# Substitutions in a helical minibinder against an NTF2 family protein

The surface covered by this binder had a hydrophobic patch at one end, a helix bearing charged side chains across the middle, and acidic residues at the far rim. It belonged to a nuclear transport factor 2 (NTF2) family protein from Streptomyces prunicolor.

Target sequence: MTMPVRDVGDIGDFAALDPFFRIVQEGLADLVDGDHFFELLAEDVVFEYVVSVPGYPRRVQGRAAVADLYRGYGDVMVLHGADGLAVHRDPGTSVVVLEYAVHGRAVHTGRAYDNHFVSVITVRNREVTHWRDYLDPVAVFRAIGWPAKEH

Starting minibinder, 74 residues: DDDFAYIFKAAQVAGQIKEKLKKEGRTDLAERFKNAYRRLVASGRYSFRAIFRILERLKENPDDKNVEKFIALA

Co-folded model of the target and the binder:
């Protein structure tokens, strides 16, 4: 039997995000409990995609909903690496800021995808309760081929 | 040119449908569904907006008949 995280299904479904999961787990290793990205999250976690792309939600409520959002990721992008981790802590507010890069390929264009993230993360009781993401939308547009070529 | 916005939405709903079928013990159908989704996208016959709307309707009633119709579409 696969070892599913309780409310997110088979973690093999998220393999395209493994480099992202690994670098986040590294960045939060001393602050959270769990063996896999979704195990780090409170059941009622809130994700906000503050600087993002059209078609992504602004706010996602709950670990299960984050898993639903990510389940299809591998049909759009497949990550092969992540690096550039910087961890900035604010112990007075339970906030940690991660900077990191991800590297991959867009499935339907075959183009390289290279992006840089700032994730502003709130940790309470050794689990992530809030996550605010900032990414470079131009990197996404280039990888997926937006704007479309003229016909 | 809003088709770009539906690239992520279509993939998200496709993943949700596959997961639902797997949870119901219909794992072979779930794999056939996901392969059909990939063929449909690769074919270029439909916009991502159209694919997303087809998938939303399928998600509302993903019985075997409706999933087989989607597979045949691809």
């Amino acid at each position: 039997m696969t070892m599913p995280v309780r409310d997110v299904g088979d973690i093999g479904d998220f393999a395209a995000l493994d480099p992202f999961f690994r670098i986040v787990q590294e960045g939060l290793a001393d602050l959270v409990d769990g063996d896999h990205f979704f195990e780090l999250l409170a059941e009622d976690v809130v994700f906000e995609y503050v600087v993002s792309v059209p078609g992504y939600p602004r706010r996602v409520q709950g670990r299960a909903a984050v898993a639903d959002l990510y389940r299809g990721y591998g049909d759009v992008m497949v990550l092969h690496g992540a690096d550039g981790l910087a961890v900035h802590r604010d112990p007075g507010t339970s906030v940690v800021v991660l900077e990191y890069a991800v590297h991959g390929r867009a499935v339907h264009t075959g183009r390289a995808y290279d992006n840089h993230f700032v994730s502003v993360i709130t940790v309470r009781n050794r689990e992530v309760t809030h996550w605010r993401d900032y990414l470079d939308p131009v990197a996404v547009f280039r990888a997926i081929g937006w704007p479309a070529k003229e016909h | 040119d809003d088709d770009f916005a539906y690239i992520f939405k279509a993939a998200q709903v496709a993943g949700q449908i596959k997961e639902k079928l797997k949870k119901e013990g219909r794992t072979d159908l779930a794999e056939r569904f996901k392969n059909a989704y990939r063929r449909l996208v690769a074919s270029g016959r439909y916009s991502f907006r159209a694919i997303f709307r087809i998938l939303e309707r399928l998600k509302e009633n993903p019985d075997d008949k409706n999933v087989e119709k989607f597979i045949a579409l691809a």

Binder helix 1 supplied most of the interface, running from the patch around target F141 and I144 toward target R71 and D13, while helix 2 met target D75. All structures and effects described here came from computational prediction rather than measurement. Each trial was compared with the parent, meaning the best design up to that point.

## Trial 1: R38→N

Binder R38, in helix 2, formed a salt bridge with target D75. With asparagine in its place, predicted affinity decreased, and the parent was kept. N38 only grazed D75, probably because a short, neutral amide offered neither the reach nor the charge of arginine.

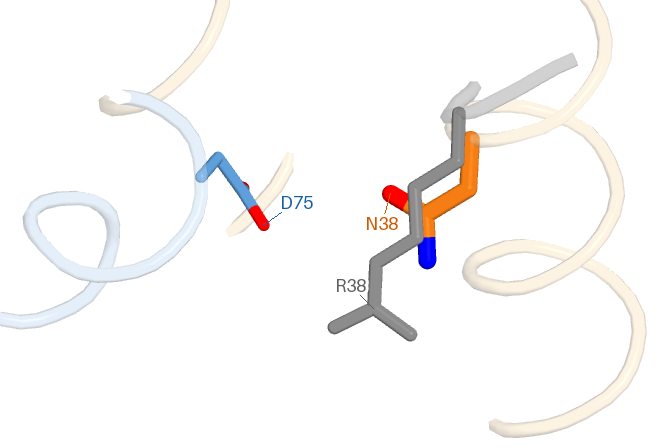
R38→N beside target D75, with the old side chain in gray, the new one in orange and the target in blue. These views use one predicted model apiece and draw its polar contacts as dashes; only those that persist from model to model count as bonds in the text.

## Trial 2: Y37→F

Binder Y37 lay against target D75, and this substitution removed its hydroxyl. Computed binding went up, and F37 was carried forward.

The ring stayed on D75. Binder R38 now also packed against that aspartate and hydrogen-bonded to the backbone of target G74, although binder K34 lost its salt bridge to D75 and some helix 1 contacts shifted. Removing the hydroxyl may have let helix 2 settle into a position better suited to R38.

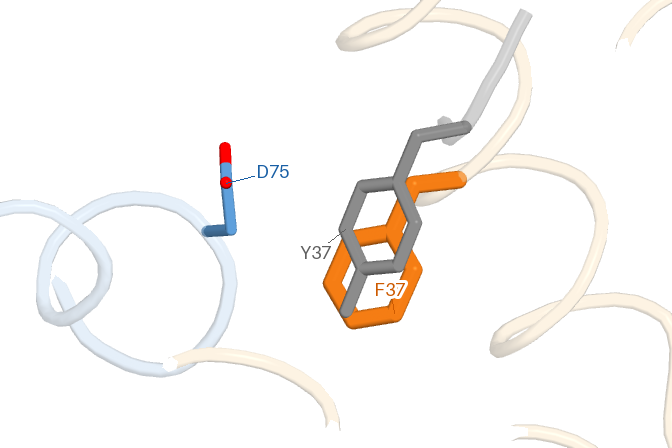
Y37→F next to target D75.

## Trial 3: K22→N

In helix 1, binder K22 paired with the carboxylate of target D13. Changing it to asparagine decreased predicted affinity, so lysine stayed. N22 made no lasting contact with the target. The lost salt bridge may have mattered, as may asparagine's shorter reach and weaker preference for helices.

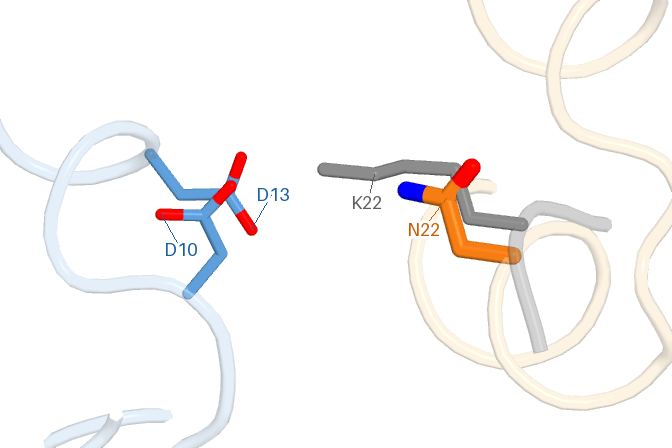
K22→N with target D10 and D13.

## Trial 4: R38→S

Serine replaced binder R38, which in this parent held target D75 through packing and a salt bridge and hydrogen-bonded to the target G74 backbone. Computed binding went down sharply, and the substitution was dropped. S38 scarcely reached D75. As with asparagine, the likely problem was a side chain too short and uncharged to take over arginine's interactions.

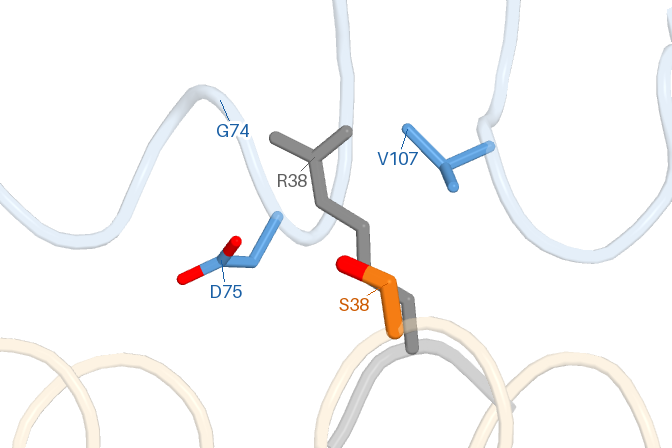
R38→S with target G74, D75 and V107.

## Trial 5: F4→R + R38→K

Binder F4, near the start of helix 1, rested on target F141, I144, G145 and W146, while binder R38 engaged target G74 and D75. Substituting both caused a large decrease in predicted affinity, and neither change was kept.

The binder could no longer be placed reliably on the target, leaving the new contacts unknown. A charge on the hydrophobic patch and the loss of guanidinium hydrogen bonds at position 38 were both plausible costs, but this trial could not separate them.

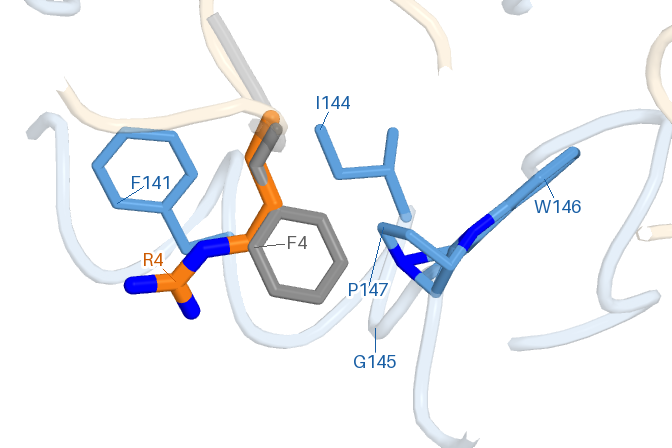
F4→R with target F141, I144, G145, W146 and P147.

## Trial 6: F48→I

Binder F48, in helix 3, leaned on target H108. Isoleucine sent computed binding far down, and the parent stood. I48 had no consistent target contact. The smaller, branched side chain may have been unable to reach the histidine ring, or it may have altered packing among the binder's own helices.

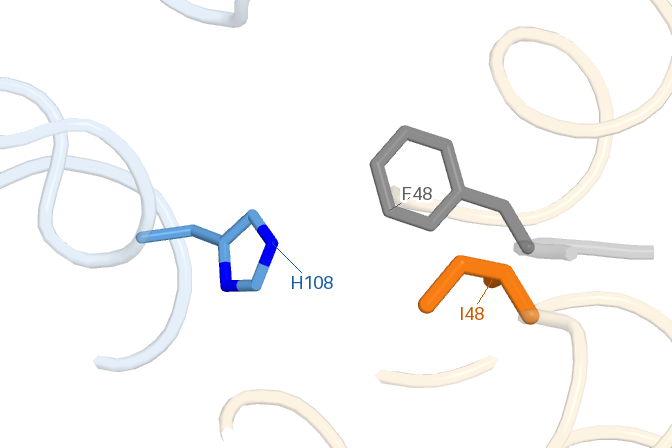
F48→I near target H108.

## Trial 7: F4→N + I7→P

These substitutions replaced binder F4, on the hydrophobic patch, and binder I7, which touched target V76. Predicted affinity decreased greatly, and the pair was discarded. No dependable binding arrangement emerged. Asparagine removed a large nonpolar surface, and proline, which lacks a backbone NH, could have disrupted helix 1. Either or both might have been responsible.

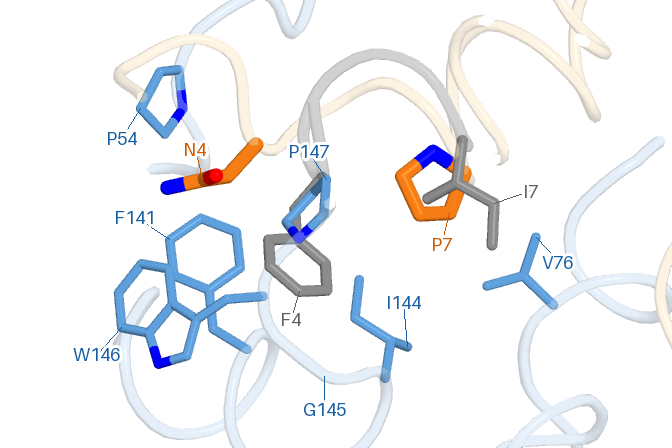
F4→N + I7→P with target residues including P54, V76, F141, I144 and W146.

## Trial 8: A42→L

Binder A42, in helix 2, made only glancing contact with target H108. When it became leucine, computed binding went down steeply, so alanine was retained.

L42 packed against H108, and binder K18 gained a salt bridge to target D13. These added contacts did not explain the loss. One possibility was that the extra bulk disturbed the seating of helix 2.

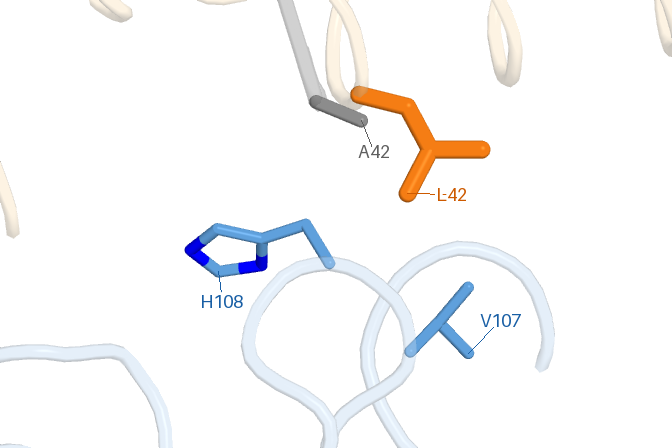
A42→L beside target V107 and H108.

## Trial 9: E19→H

Binder E19, in helix 1, packed against target R71 and formed a salt bridge with it, while also lying near the negative charge of target D13. Histidine increased predicted affinity, and this design became the parent.

H19 preserved the packing on R71 and made a hydrogen bond to it. A mostly neutral ring probably relieved repulsion from D13 while still engaging the arginine, which would explain why giving up a salt bridge paid off.

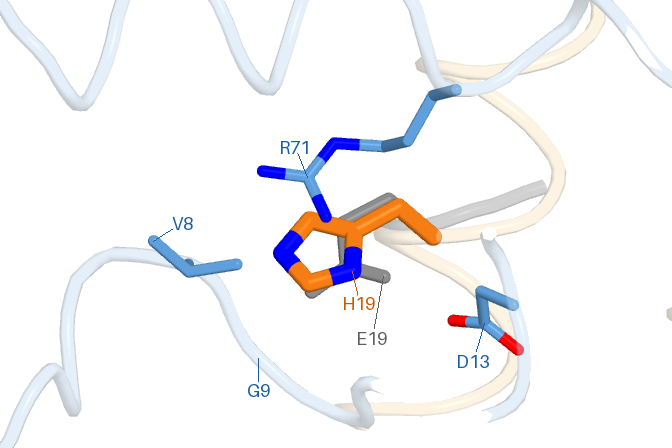
E19→H with target V8, G9, D13 and R71.

## Trial 10: A5→L

The methyl group of binder A5, in helix 1, sat against target P54. Computed binding went down with leucine, which was not adopted. L5 reached both P54 and target F141, but neighboring binder F4 lost contact with target G145. The larger residue may have nudged the start of the helix out of its preferred fit.

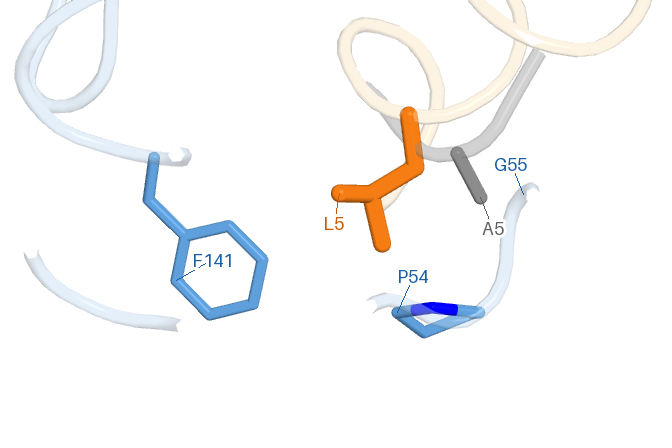
A5→L with target P54, G55 and F141.

## Trial 11: K22→E + F37→M

In this parent, binder K22 formed salt bridges with target D10 and D13, and binder F37 lay against target D75. With both substituted, predicted affinity was essentially unchanged, and the parent remained in place.

E22 put a negative charge near both rim aspartates, while M37 maintained the packing on D75. Helix 1 contacts rearranged: binder I7 gained target I144 and binder A11 gained target V76, whereas binder F4 traded target I144 and G145 for P54. Either a positive charge at position 22 was dispensable given another long, helix-friendly residue, or methionine and the repacking offset its loss.

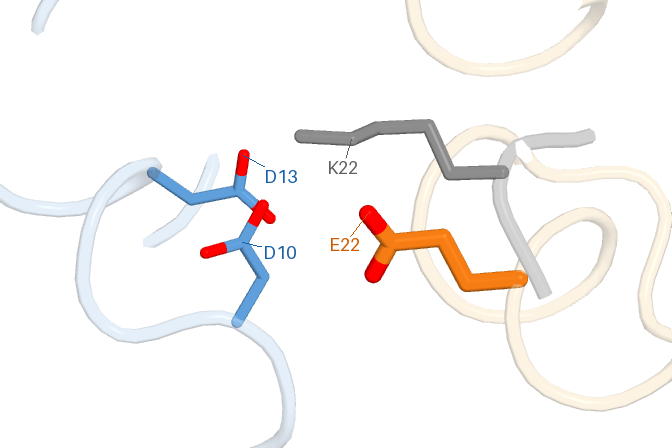
K22→E near target D10 and D13.

## Trial 12: H19→N + A42→P

Binder H19 packed against and hydrogen-bonded to target R71, and binder A42 just brushed target H108. The double substitution brought a large decrease in predicted affinity and was set aside.

N19 still touched R71 but lacked the hydrogen bond. P42 rested on H108, and binder K22 gained packing against target D10. The missing bond and proline's tendency to distort a helix were both reasonable suspects, though neither was tested alone.

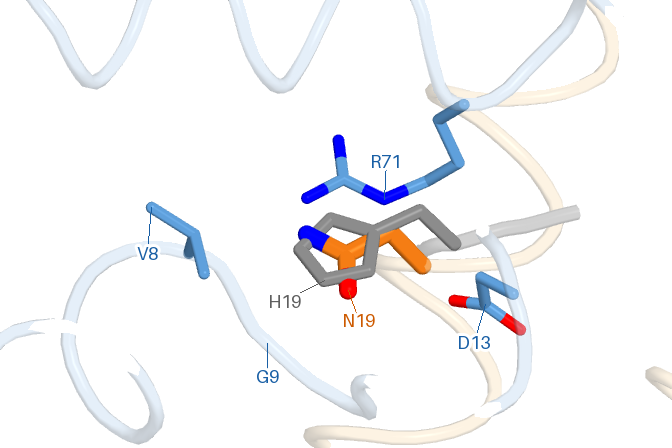
H19→N with target V8, G9, D13 and R71.

## Trial 13: K22→S

Serine took the place of binder K22, the salt-bridge partner of target D10 and D13. Computed binding went down markedly, and lysine was kept.

S22 had no persistent contact with the target. Both short, neutral replacements had now done poorly here, whereas glutamate had been tolerated alongside M37. This suggested that length or helix stability mattered, and that charge alone was an incomplete explanation.

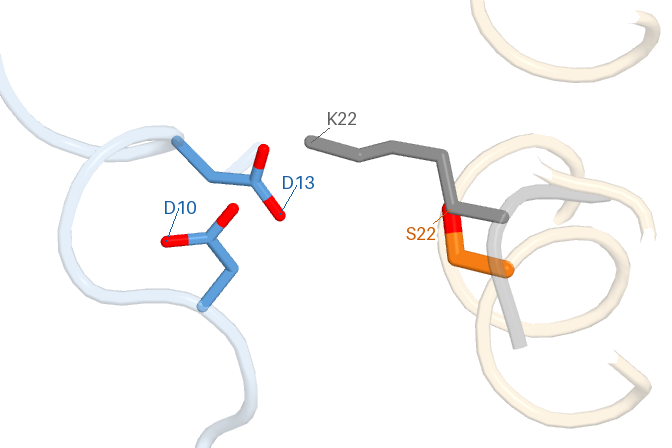
K22→S with target D10 and D13.

## Trial 14: G15→Y + H19→Y

Tyrosines replaced binder G15, which lightly touched target R71 and G72, and binder H19, which engaged R71 one turn farther along helix 1. Predicted affinity decreased sharply, leaving the parent unchanged.

The binder's placement became too uncertain to assign contacts. Glycine may have allowed the binder and target helices to approach more closely than a bulky ring would permit, but the tyrosine at position 19 could also have contributed.

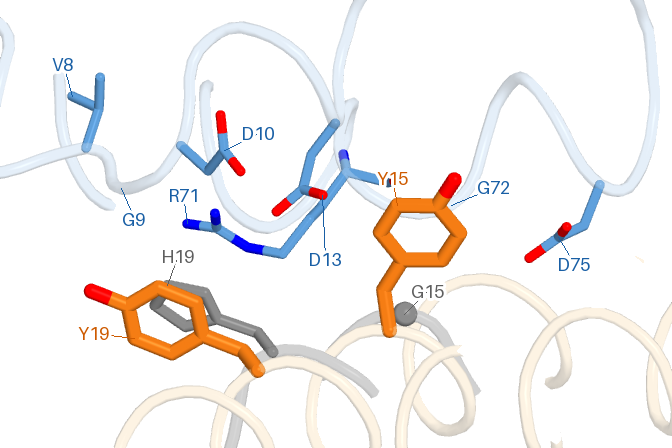
G15→Y + H19→Y with target residues including D10, D13, R71, G72 and D75.

## Trial 15: D2→N + Q12→S

Binder D2, in the loop before helix 1, had no regular target partner, and binder Q12, within the helix, lay against target L69. Computed binding went up, and both substitutions entered the parent.

N2 packed against target F141. S12 kept the L69 contact and added a hydrogen bond to the backbone of target D68, while binder F8 exchanged target V53 for Y73. Removing a charge beside the hydrophobic patch could have helped, as could the new hydrogen bond, so the gain could only be assigned to the pair.

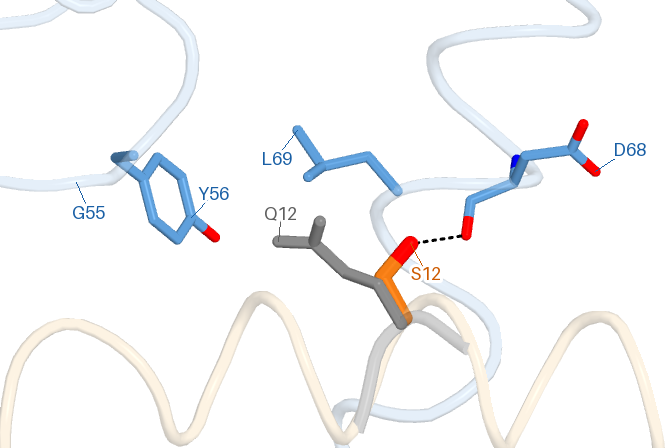
Q12→S with target G55, Y56, D68 and L69.

## Trial 16: A5→P

Proline replaced binder A5 at its contact with target P54. Predicted affinity decreased, and alanine stayed.

P5 still met P54, and binder F48 picked up contact with target H108, but binder F8 lost target Y73. Proline's ring and constrained backbone may have shifted helix 1. Together with the leucine result, this pointed to a preference for a small residue here.

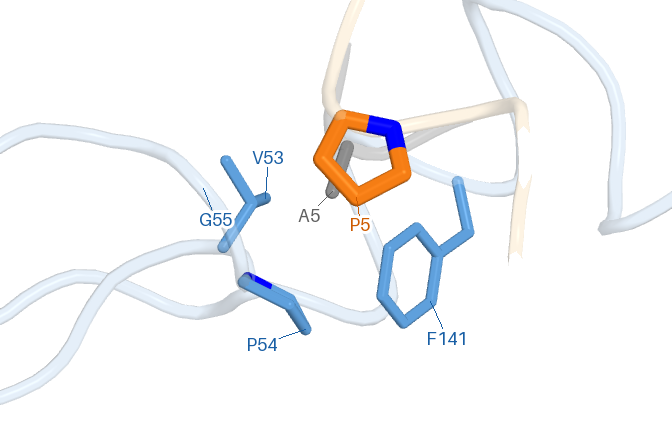
A5→P with target V53, P54, G55 and F141.

## Trial 17: F4→R

Binder F4, lying against target F141, I144, G145 and W146, was changed to arginine, this time on its own. Computed binding went down, and phenylalanine was retained.

R4 still packed against F141, I144 and G145 and added a hydrogen bond to the G145 backbone, while binder A5 gained target V53 and F141. However, the W146 contact disappeared, as did that between binder F8 and target Y73. Arginine's aliphatic stem apparently replaced the aromatic ring only in part. The larger loss in trial 5 hinted at an added cost from R38→K, although the parents differed.

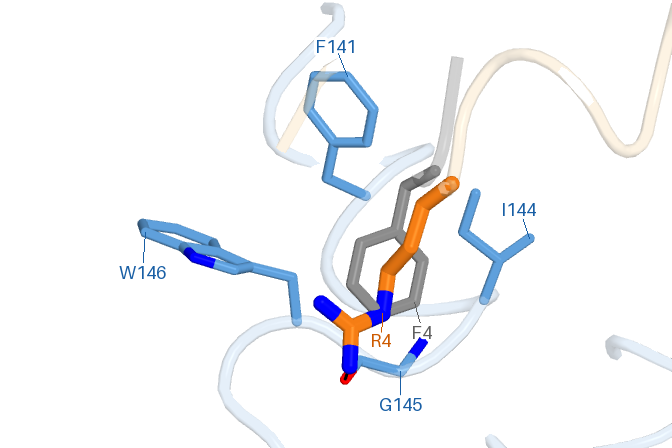
F4→R with target F141, I144, G145 and W146.

## The resulting design

The best design came from trial 15 and carried D2→N + Q12→S + E19→H + Y37→F. Its predicted affinity was far higher than that of the start, and its interface was modelled with confidence.

Final sequence: DNDFAYIFKAASVAGQIKHKLKKEGRTDLAERFKNAFRRLVASGRYSFRAIFRILERLKENPDDKNVEKFIALA

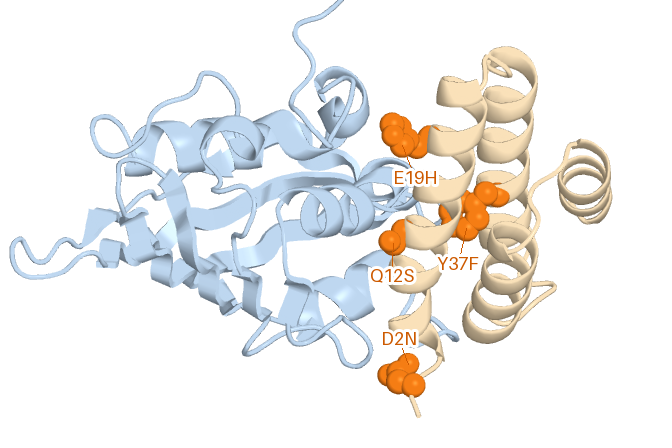
The whole final complex, with the target in pale blue, the binder in pale orange and the side chains that differ from the start as orange spheres.

## What this target wants from a binder

The predictions favored a nonpolar face on the first half of helix 1. Binder F4 covered target F141, I144, G145 and W146, and its ring did better there than arginine. Binder F8, which was never varied, lay against target Y56, Y73, V76 and V140, with binder I7 also on V76. Nearby, alanine was preferred at binder position 5, and the neutral polar residues N2 and S12 were favored as a pair.

Toward the acidic rim, histidine suited binder position 19, meeting target R71 without placing a negative charge near target D13. Position 22 appeared to need a long side chain, with lysine reaching D13. On helix 2, the favored arrangement was a nonpolar residue at position 37 against target D75, and arginine at 38 to engage both D75 and the target G74 backbone. In helix 3, phenylalanine was preferred to isoleucine at position 48.

The predictions disfavored short polar residues at binder positions 22 and 38, and leucine at 5 or 42 even though it added contacts. Computed binding also went down with tyrosines at both 15 and 19, and in every design that put proline into an interface helix, although only the proline at position 5 was tested alone.